How do you get a grip on a protein surface that mixes acidic helices, greasy side chains and the exposed backbone of a strand? Carboxylates are costly to strip of water, hydrophobic patches need a close fit, and backbone hydrogen bonds demand precise geometry. That is the problem posed by our target, a DUF4262 domain-containing protein from Bacillales.

Here is the target sequence: MWYDPNLFDEDLEEDADEWEENMLQEYGWYMHSILAEEIDGIHANYHTHGLRDNFNHQDLQIALNMDPEVAHSVFCTIIEEIKSGKKFEQGIEYTNIIEGYPIIMKSFVEMDREVLRVLLPDERGILPTRPECDECYKTQLDSIEEI

And here is our starting design, a helical minibinder of 88 residues: GSVLFQVRKIFKSRRLREESAERIYSILKRYLEAIDMRFSYGDTPESIKEKVEGALEALDEIMEIVKDVDSEAFAKLSEIYNAIESLQ

Every structure and binding effect you will meet is computed, not measured. Each mutant is built on the best design so far, which I call the reference, and changes are always in the binder.

At the start, the binder's second helix lies against target Phe8, Asp11, Leu12 and Asp15. The following loop, binder residues 37 to 41, runs along a target strand, while the third and fourth helices cover the region around target Pro68.

We begin at the end of the second helix. Benchmarked against the reference, the Asp36→Met mutant ranks far lower for predicted binding. The aspartate rests against target His32 and hydrogen bonds to it, whereas with methionine the binder cannot be placed reliably. I infer that a longer, nonpolar side chain is a poor partner for that histidine.

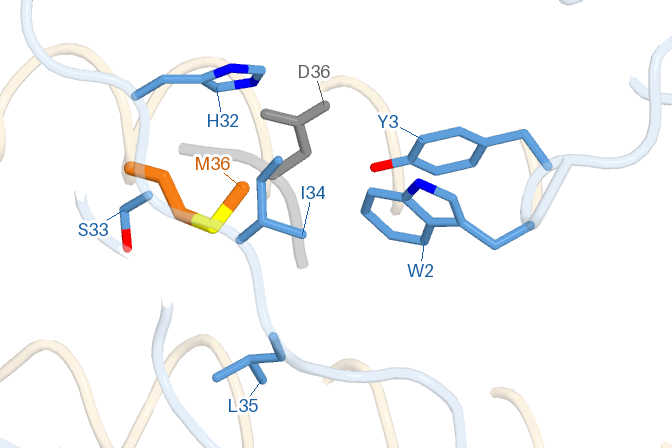
Asp36→Met is laid onto the reference pose near target His32, Ser33 and Ile34, with the old side chain gray, the new one orange and the target blue. Each close-up shows one of several predicted models, with close polar atoms joined by dashes; some don't hold up in repeat predictions, and the text doesn't count them.

The predicted affinity of Phe39→Pro + Ser40→Gly, set against the reference, comes out far behind. Binder Phe39 pairs its backbone with target Met31 and touches target Pro68, while binder Ser40 sits against target Trp19, Met23 and Tyr27. The mutant has no trustworthy pose. Proline lacks a backbone NH and glycine adds flexibility, so either could unsettle this loop.

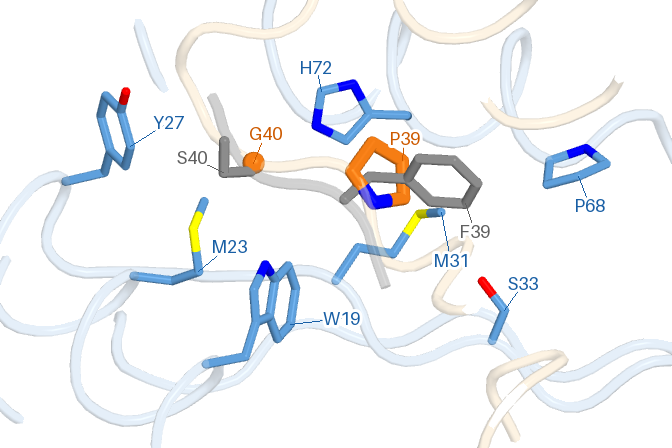
Phe39→Pro + Ser40→Gly is shown with target Trp19, Met31, Pro68 and His72.

After Arg8→Thr, the binder is predicted to hold on to the target more tightly than the reference does. This position is in the first helix, and neither residue makes a lasting contact with the target here, so the contacts do not explain the gain. We carry Thr8 forward in the new reference.

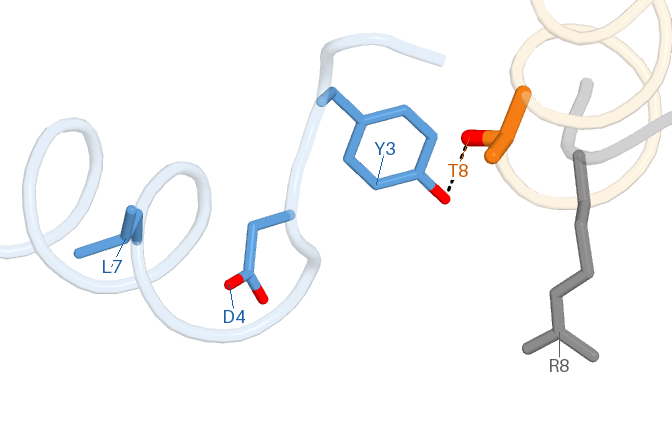
Arg8→Thr is shown with target Tyr3, Asp4 and Leu7.

Compared with that reference, Arg38→Leu + Tyr41→Met ranks far lower for predicted binding. Binder Arg38 lies against target Ala16, Trp19 and His32 and forms a salt bridge with Glu20, and binder Tyr41 contacts target Tyr27, Trp29 and Cys76. No dependable complex emerges for the mutant. The loop loses a charge and an aromatic ring together, so we cannot divide the blame.

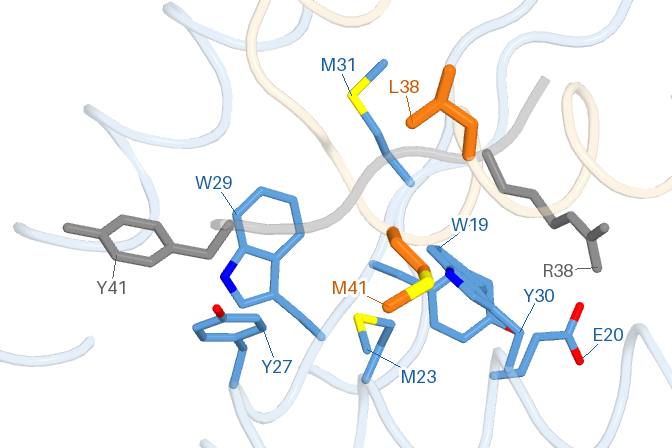
Arg38→Leu + Tyr41→Met is overlaid on the reference pose beside target Trp19, Glu20, Tyr27 and Trp29.

For Leu32→Val + Arg38→Glu, computed affinity comes out far behind the reference, with no reliable placement. Binder Leu32 reaches from the second helix to target Leu12, and valine is shorter and less comfortable in a helix. Glutamate, meanwhile, would put a negative charge where arginine pairs with target Glu20. Repulsion is plausible, although either change could contribute.

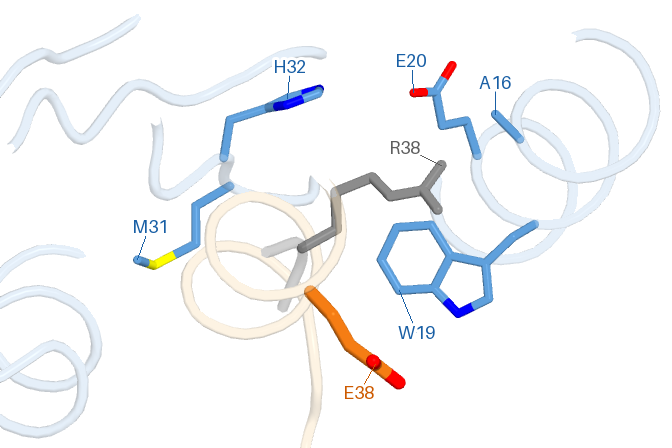
Arg38→Glu is overlaid on the reference pose near target Ala16, Trp19 and Glu20.

After Arg17→Gln + Phe39→Leu, the modelled binder holds on far more loosely than the reference, and its position becomes uncertain. Binder Arg17, in a loop, only grazes target Met1 and Trp2. I therefore suspect the loss of the Phe39 ring, which lies against target Met31 and Pro68, but this pair does not prove it.

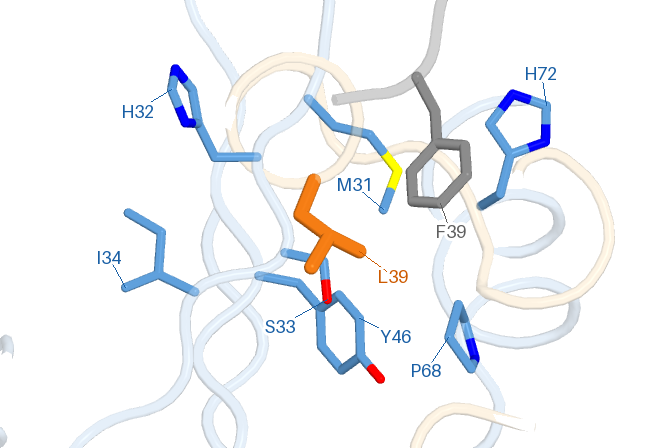
Phe39→Leu is laid onto the reference pose among target Met31, Pro68 and His72.

Benchmarked against the reference, Arg38→Ser ranks far lower for predicted binding. Here a single change is enough to leave us without a credible pose. Serine is probably too short to cover target Trp19 and His32, and it has no charge to offer Glu20. Whether reach or charge matters more remains open.

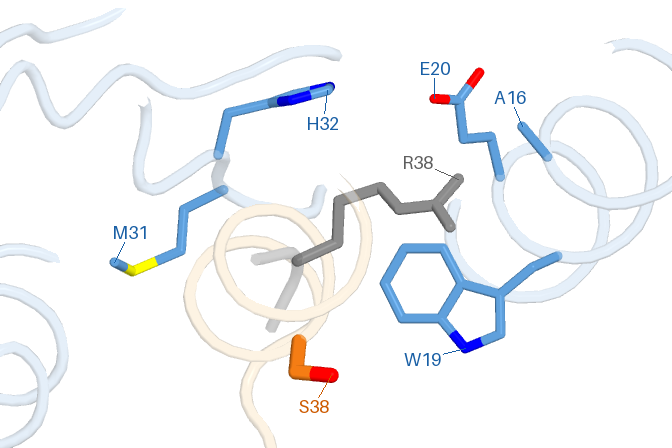
Arg38→Ser is laid onto the reference pose beside target Trp19, Glu20 and His32.

The expected affinity of Phe39→Trp + Leu87→Lys falls far behind that of the reference. Binder Leu87, in the fourth helix, nestles against target Ala44, Asn65 and Met66 and pairs its backbone with Asp67. We have no firm structure for the mutant. Lysine may resist burial there, or the larger tryptophan may crowd target Met31 and Pro68.

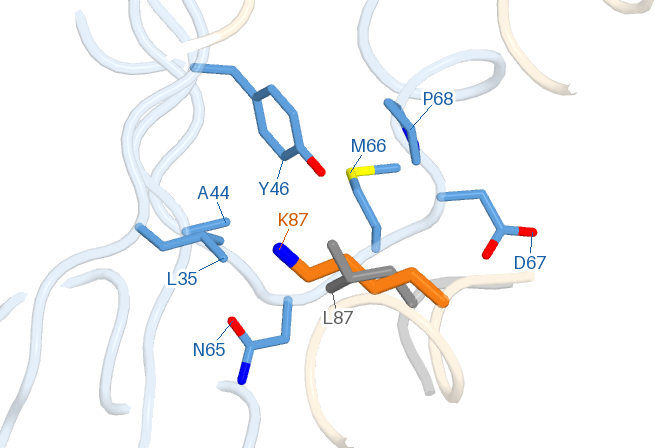
Leu87→Lys is shown with target Ala44, Asn65, Met66 and Asp67.

After Leu28→Met + Arg38→Leu, the predicted hold is far looser than that of the reference, and no clear pose appears. Binder Leu28, in the second helix, touches target Phe8, a job methionine might still do. Since replacing Arg38 alone is so costly, it is the likelier cause, and a greasy side chain seems an inadequate substitute.

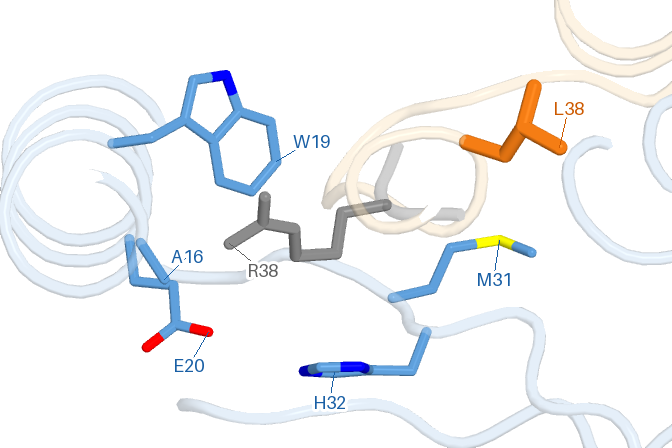
Arg38→Leu is overlaid on the reference pose near target Ala16, Trp19 and Glu20.

Against the reference, Val52→Leu + Ile84→His ranks lower for computed binding. Both positions keep their partners: binder residue 52 in the third helix still touches target Pro68, and residue 84 in the fourth still touches target Leu35. Elsewhere, binder Arg38 gains contact with target Tyr30, but binder Asp36 leaves target Ile34, binder Phe39 leaves target Pro68, and binder Lys76 loses its salt bridge to target Glu37. The new shapes appear to disturb the surrounding fit.

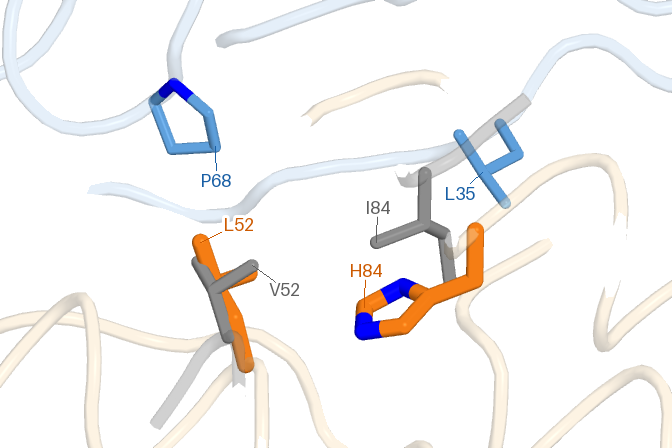
Val52→Leu + Ile84→His is shown with target Leu35 and Pro68.

The modelled affinity of Pro45→Ser + Ile84→Leu comes out far behind the reference, and the binder cannot be located with confidence. Binder Pro45, early in the third helix, leans on target Glu69, and binder Ile84 on target Leu35. Serine could relax the start of that helix, while leucine branches differently from isoleucine. We cannot separate those effects.

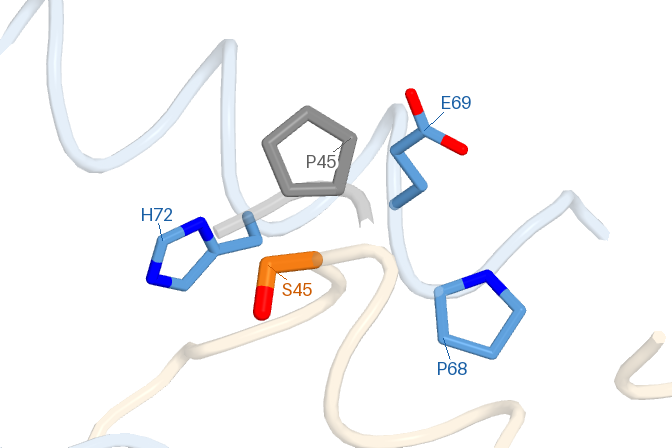
Pro45→Ser is laid onto the reference pose beside target Pro68, Glu69 and His72.

After Asp36→Met + Phe39→Leu, the binder is expected to hold on far more loosely than the reference. It gives up the carboxylate beside target His32 and the ring against target Met31 and Pro68, and no convincing pose remains. Asp36→Met is damaging by itself, so we learn little about the leucine.

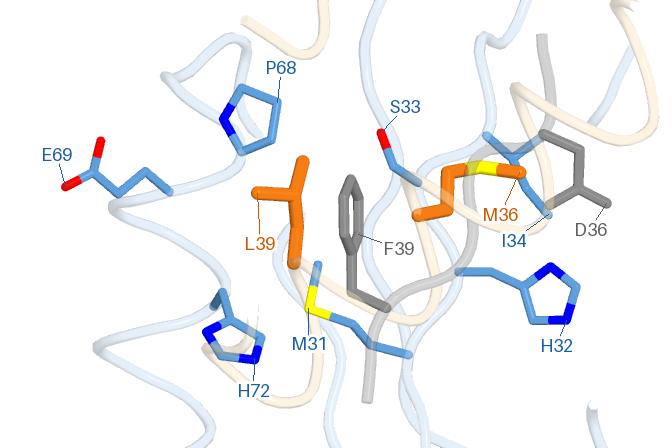
Asp36→Met + Phe39→Leu is overlaid on the reference pose with target Met31, His32 and Pro68.

Benchmarked against the reference, Thr8→Arg + Tyr41→Pro ranks higher for predicted binding, and both changes go forward. Binder Pro41 keeps the contacts with target Tyr27 and Trp29 and trades Cys76 for Tyr30. Where threonine has no regular partner, binder Arg8 forms salt bridges with target Asp9 and Glu13.

The whole pose shifts. Binder Gly1 takes over from Ile35 in backbone pairing with target Leu35, binder Val3 settles against that same leucine, and binder Arg15 reaches target Trp2. Binder Leu28 and Leu32 let go of target Phe8 and Leu12, respectively. Remember that the starting design also has Arg8, without these salt bridges. The inference is that proline, by restricting the loop, favors an orientation in which the arginine becomes useful.

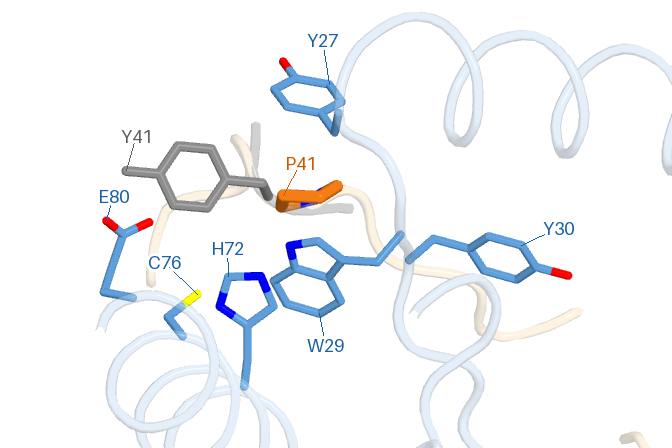
Tyr41→Pro is shown with target Tyr27, Trp29, Tyr30 and Cys76.

The predicted affinity of Val3→Phe + Phe39→Val, set against this new reference, comes out far behind. Binder Phe3, in the first helix, keeps target Leu35 and adds Ala36. Binder Val39 preserves the backbone bond and packing with target Met31 and adds His72. Binder Leu32 and Ile84 also regain target Leu12 and Leu35, but binder Glu79 comes close to target Glu37. That repulsion may contribute, though the contacts hardly explain so large a drop.

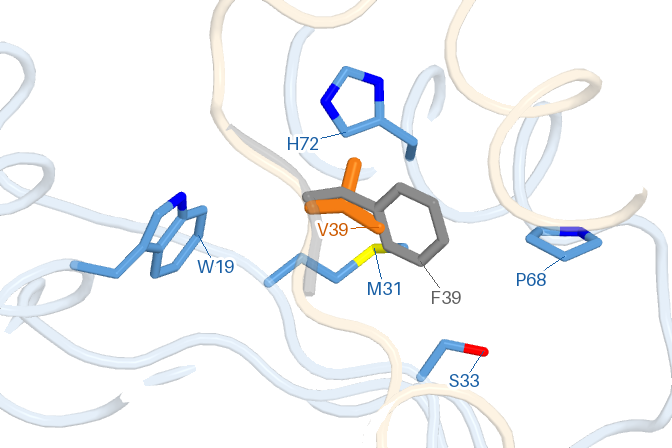
Phe39→Val is shown among target Met31, Ser33, Pro68 and His72.

After Gly1→Ser + Phe11→Leu, the binder is predicted to hold on more tightly than the reference, and we keep both changes. Binder Ser1 retains the backbone pairing with target Leu35 and adds hydrogen bonds to Glu146 and Ile147 at the target's C terminus. Binder position 11, in the first helix, has no persistent contact before or after. Fastening the chain ends together is an appealing explanation, but neither change is tested alone.

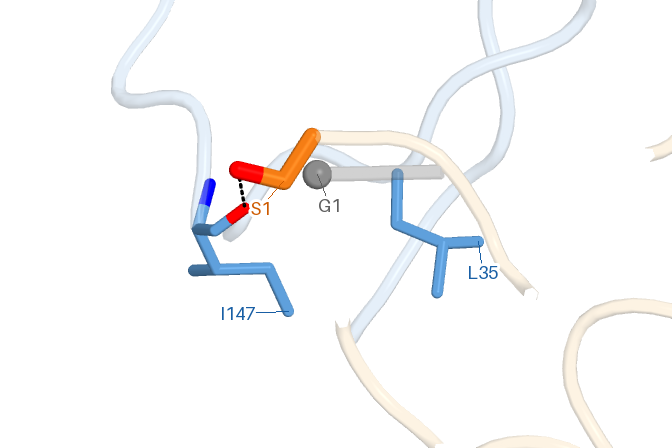
Gly1→Ser is shown with target Leu35 and Ile147.

Compared with the updated reference, Pro41→Tyr ranks far lower for predicted binding. Tyrosine keeps target Tyr27 and Trp29 and exchanges Tyr30 for Cys76. The binder moves, and its Ser1 loses hydrogen bonds to target Leu35, Glu146 and Ile147. This mutant isolates position 41, and suggests that a loop residue can govern contacts far away along the chain.

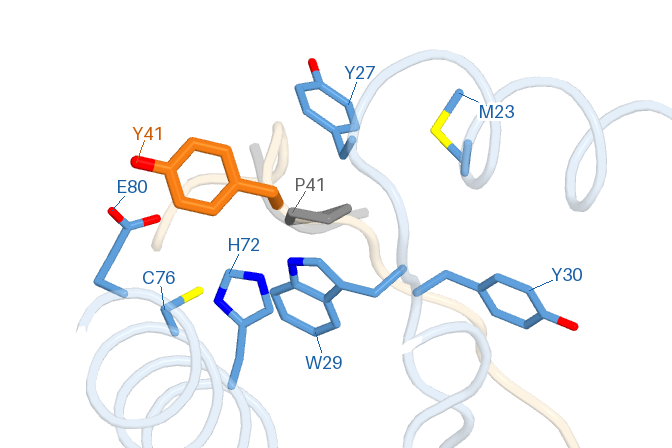
Pro41→Tyr is shown with target Tyr27, Trp29, Tyr30 and Cys76.

The computed affinity of Arg14→His + Pro41→Ile comes out far behind the reference. Binder position 14, in a loop, has no stable target partner with either residue. Isoleucine still touches target Tyr27 and Trp29 but misses Tyr30, the pose moves, and binder Ser1 loses the same hydrogen bonds. The resemblance to tyrosine suggests that hydrophobicity cannot replace proline's geometry, although the histidine may play a part.

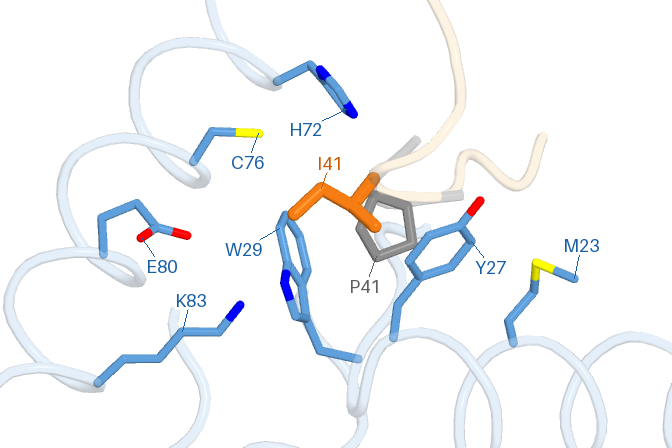
Pro41→Ile is shown with target Met23, Tyr27 and Trp29.

The best design overall therefore carries Gly1→Ser + Phe11→Leu + Tyr41→Pro, with position 8 back at its original arginine. It ranks far above the start for predicted binding, and its interface is modelled with confidence.

Its sequence is: SSVLFQVRKILKSRRLREESAERIYSILKRYLEAIDMRFSPGDTPESIKEKVEGALEALDEIMEIVKDVDSEAFAKLSEIYNAIESLQ

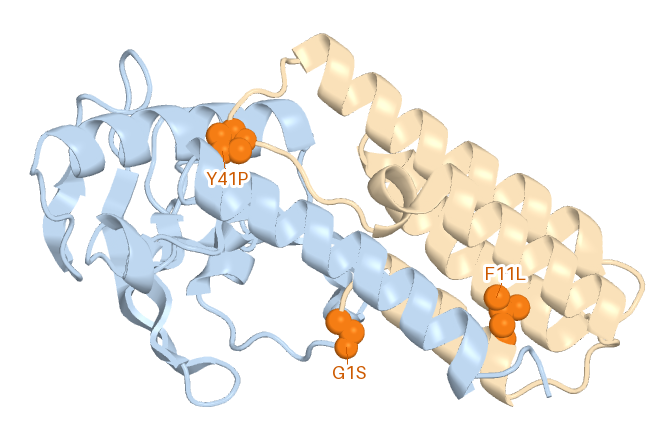
The whole final complex shows the target in pale blue and the binder in pale orange, with side chains that differ from the start as orange spheres.

So what does this target want from a binder? The predictions favor a loop whose backbone, at binder Met37 and Phe39, pairs with target Ser33 and Met31. They favor aspartate at binder position 36, beside target His32, and proline at 41, against target Tyr27, Trp29 and Tyr30. They favor arginine at 38, which in the final model covers target Trp19, Tyr30 and His32 and hydrogen bonds to the backbone of Ala16, so its value may extend beyond the earlier salt bridge. Phenylalanine is the safest choice at 39, although its replacements all come with a second change.

Around that loop, the favored design offers a small polar Ser1 to the target's C terminus, and positive Arg8, Lys12 and Lys29 to the target's acidic stretch from Asp9 to Asp15. Hydrophobic side chains complete the fit, with binder Tyr25 on target Phe8, binder Val3 and Ile80 on target Leu35, and binder Ile48 and Leu87 on target Pro68. The predictions argue against methionine at binder position 36, shorter or acidic residues at 38, and bulky residues at 41. They also warn against accepting extra local packing without checking what it does to the rest of the interface.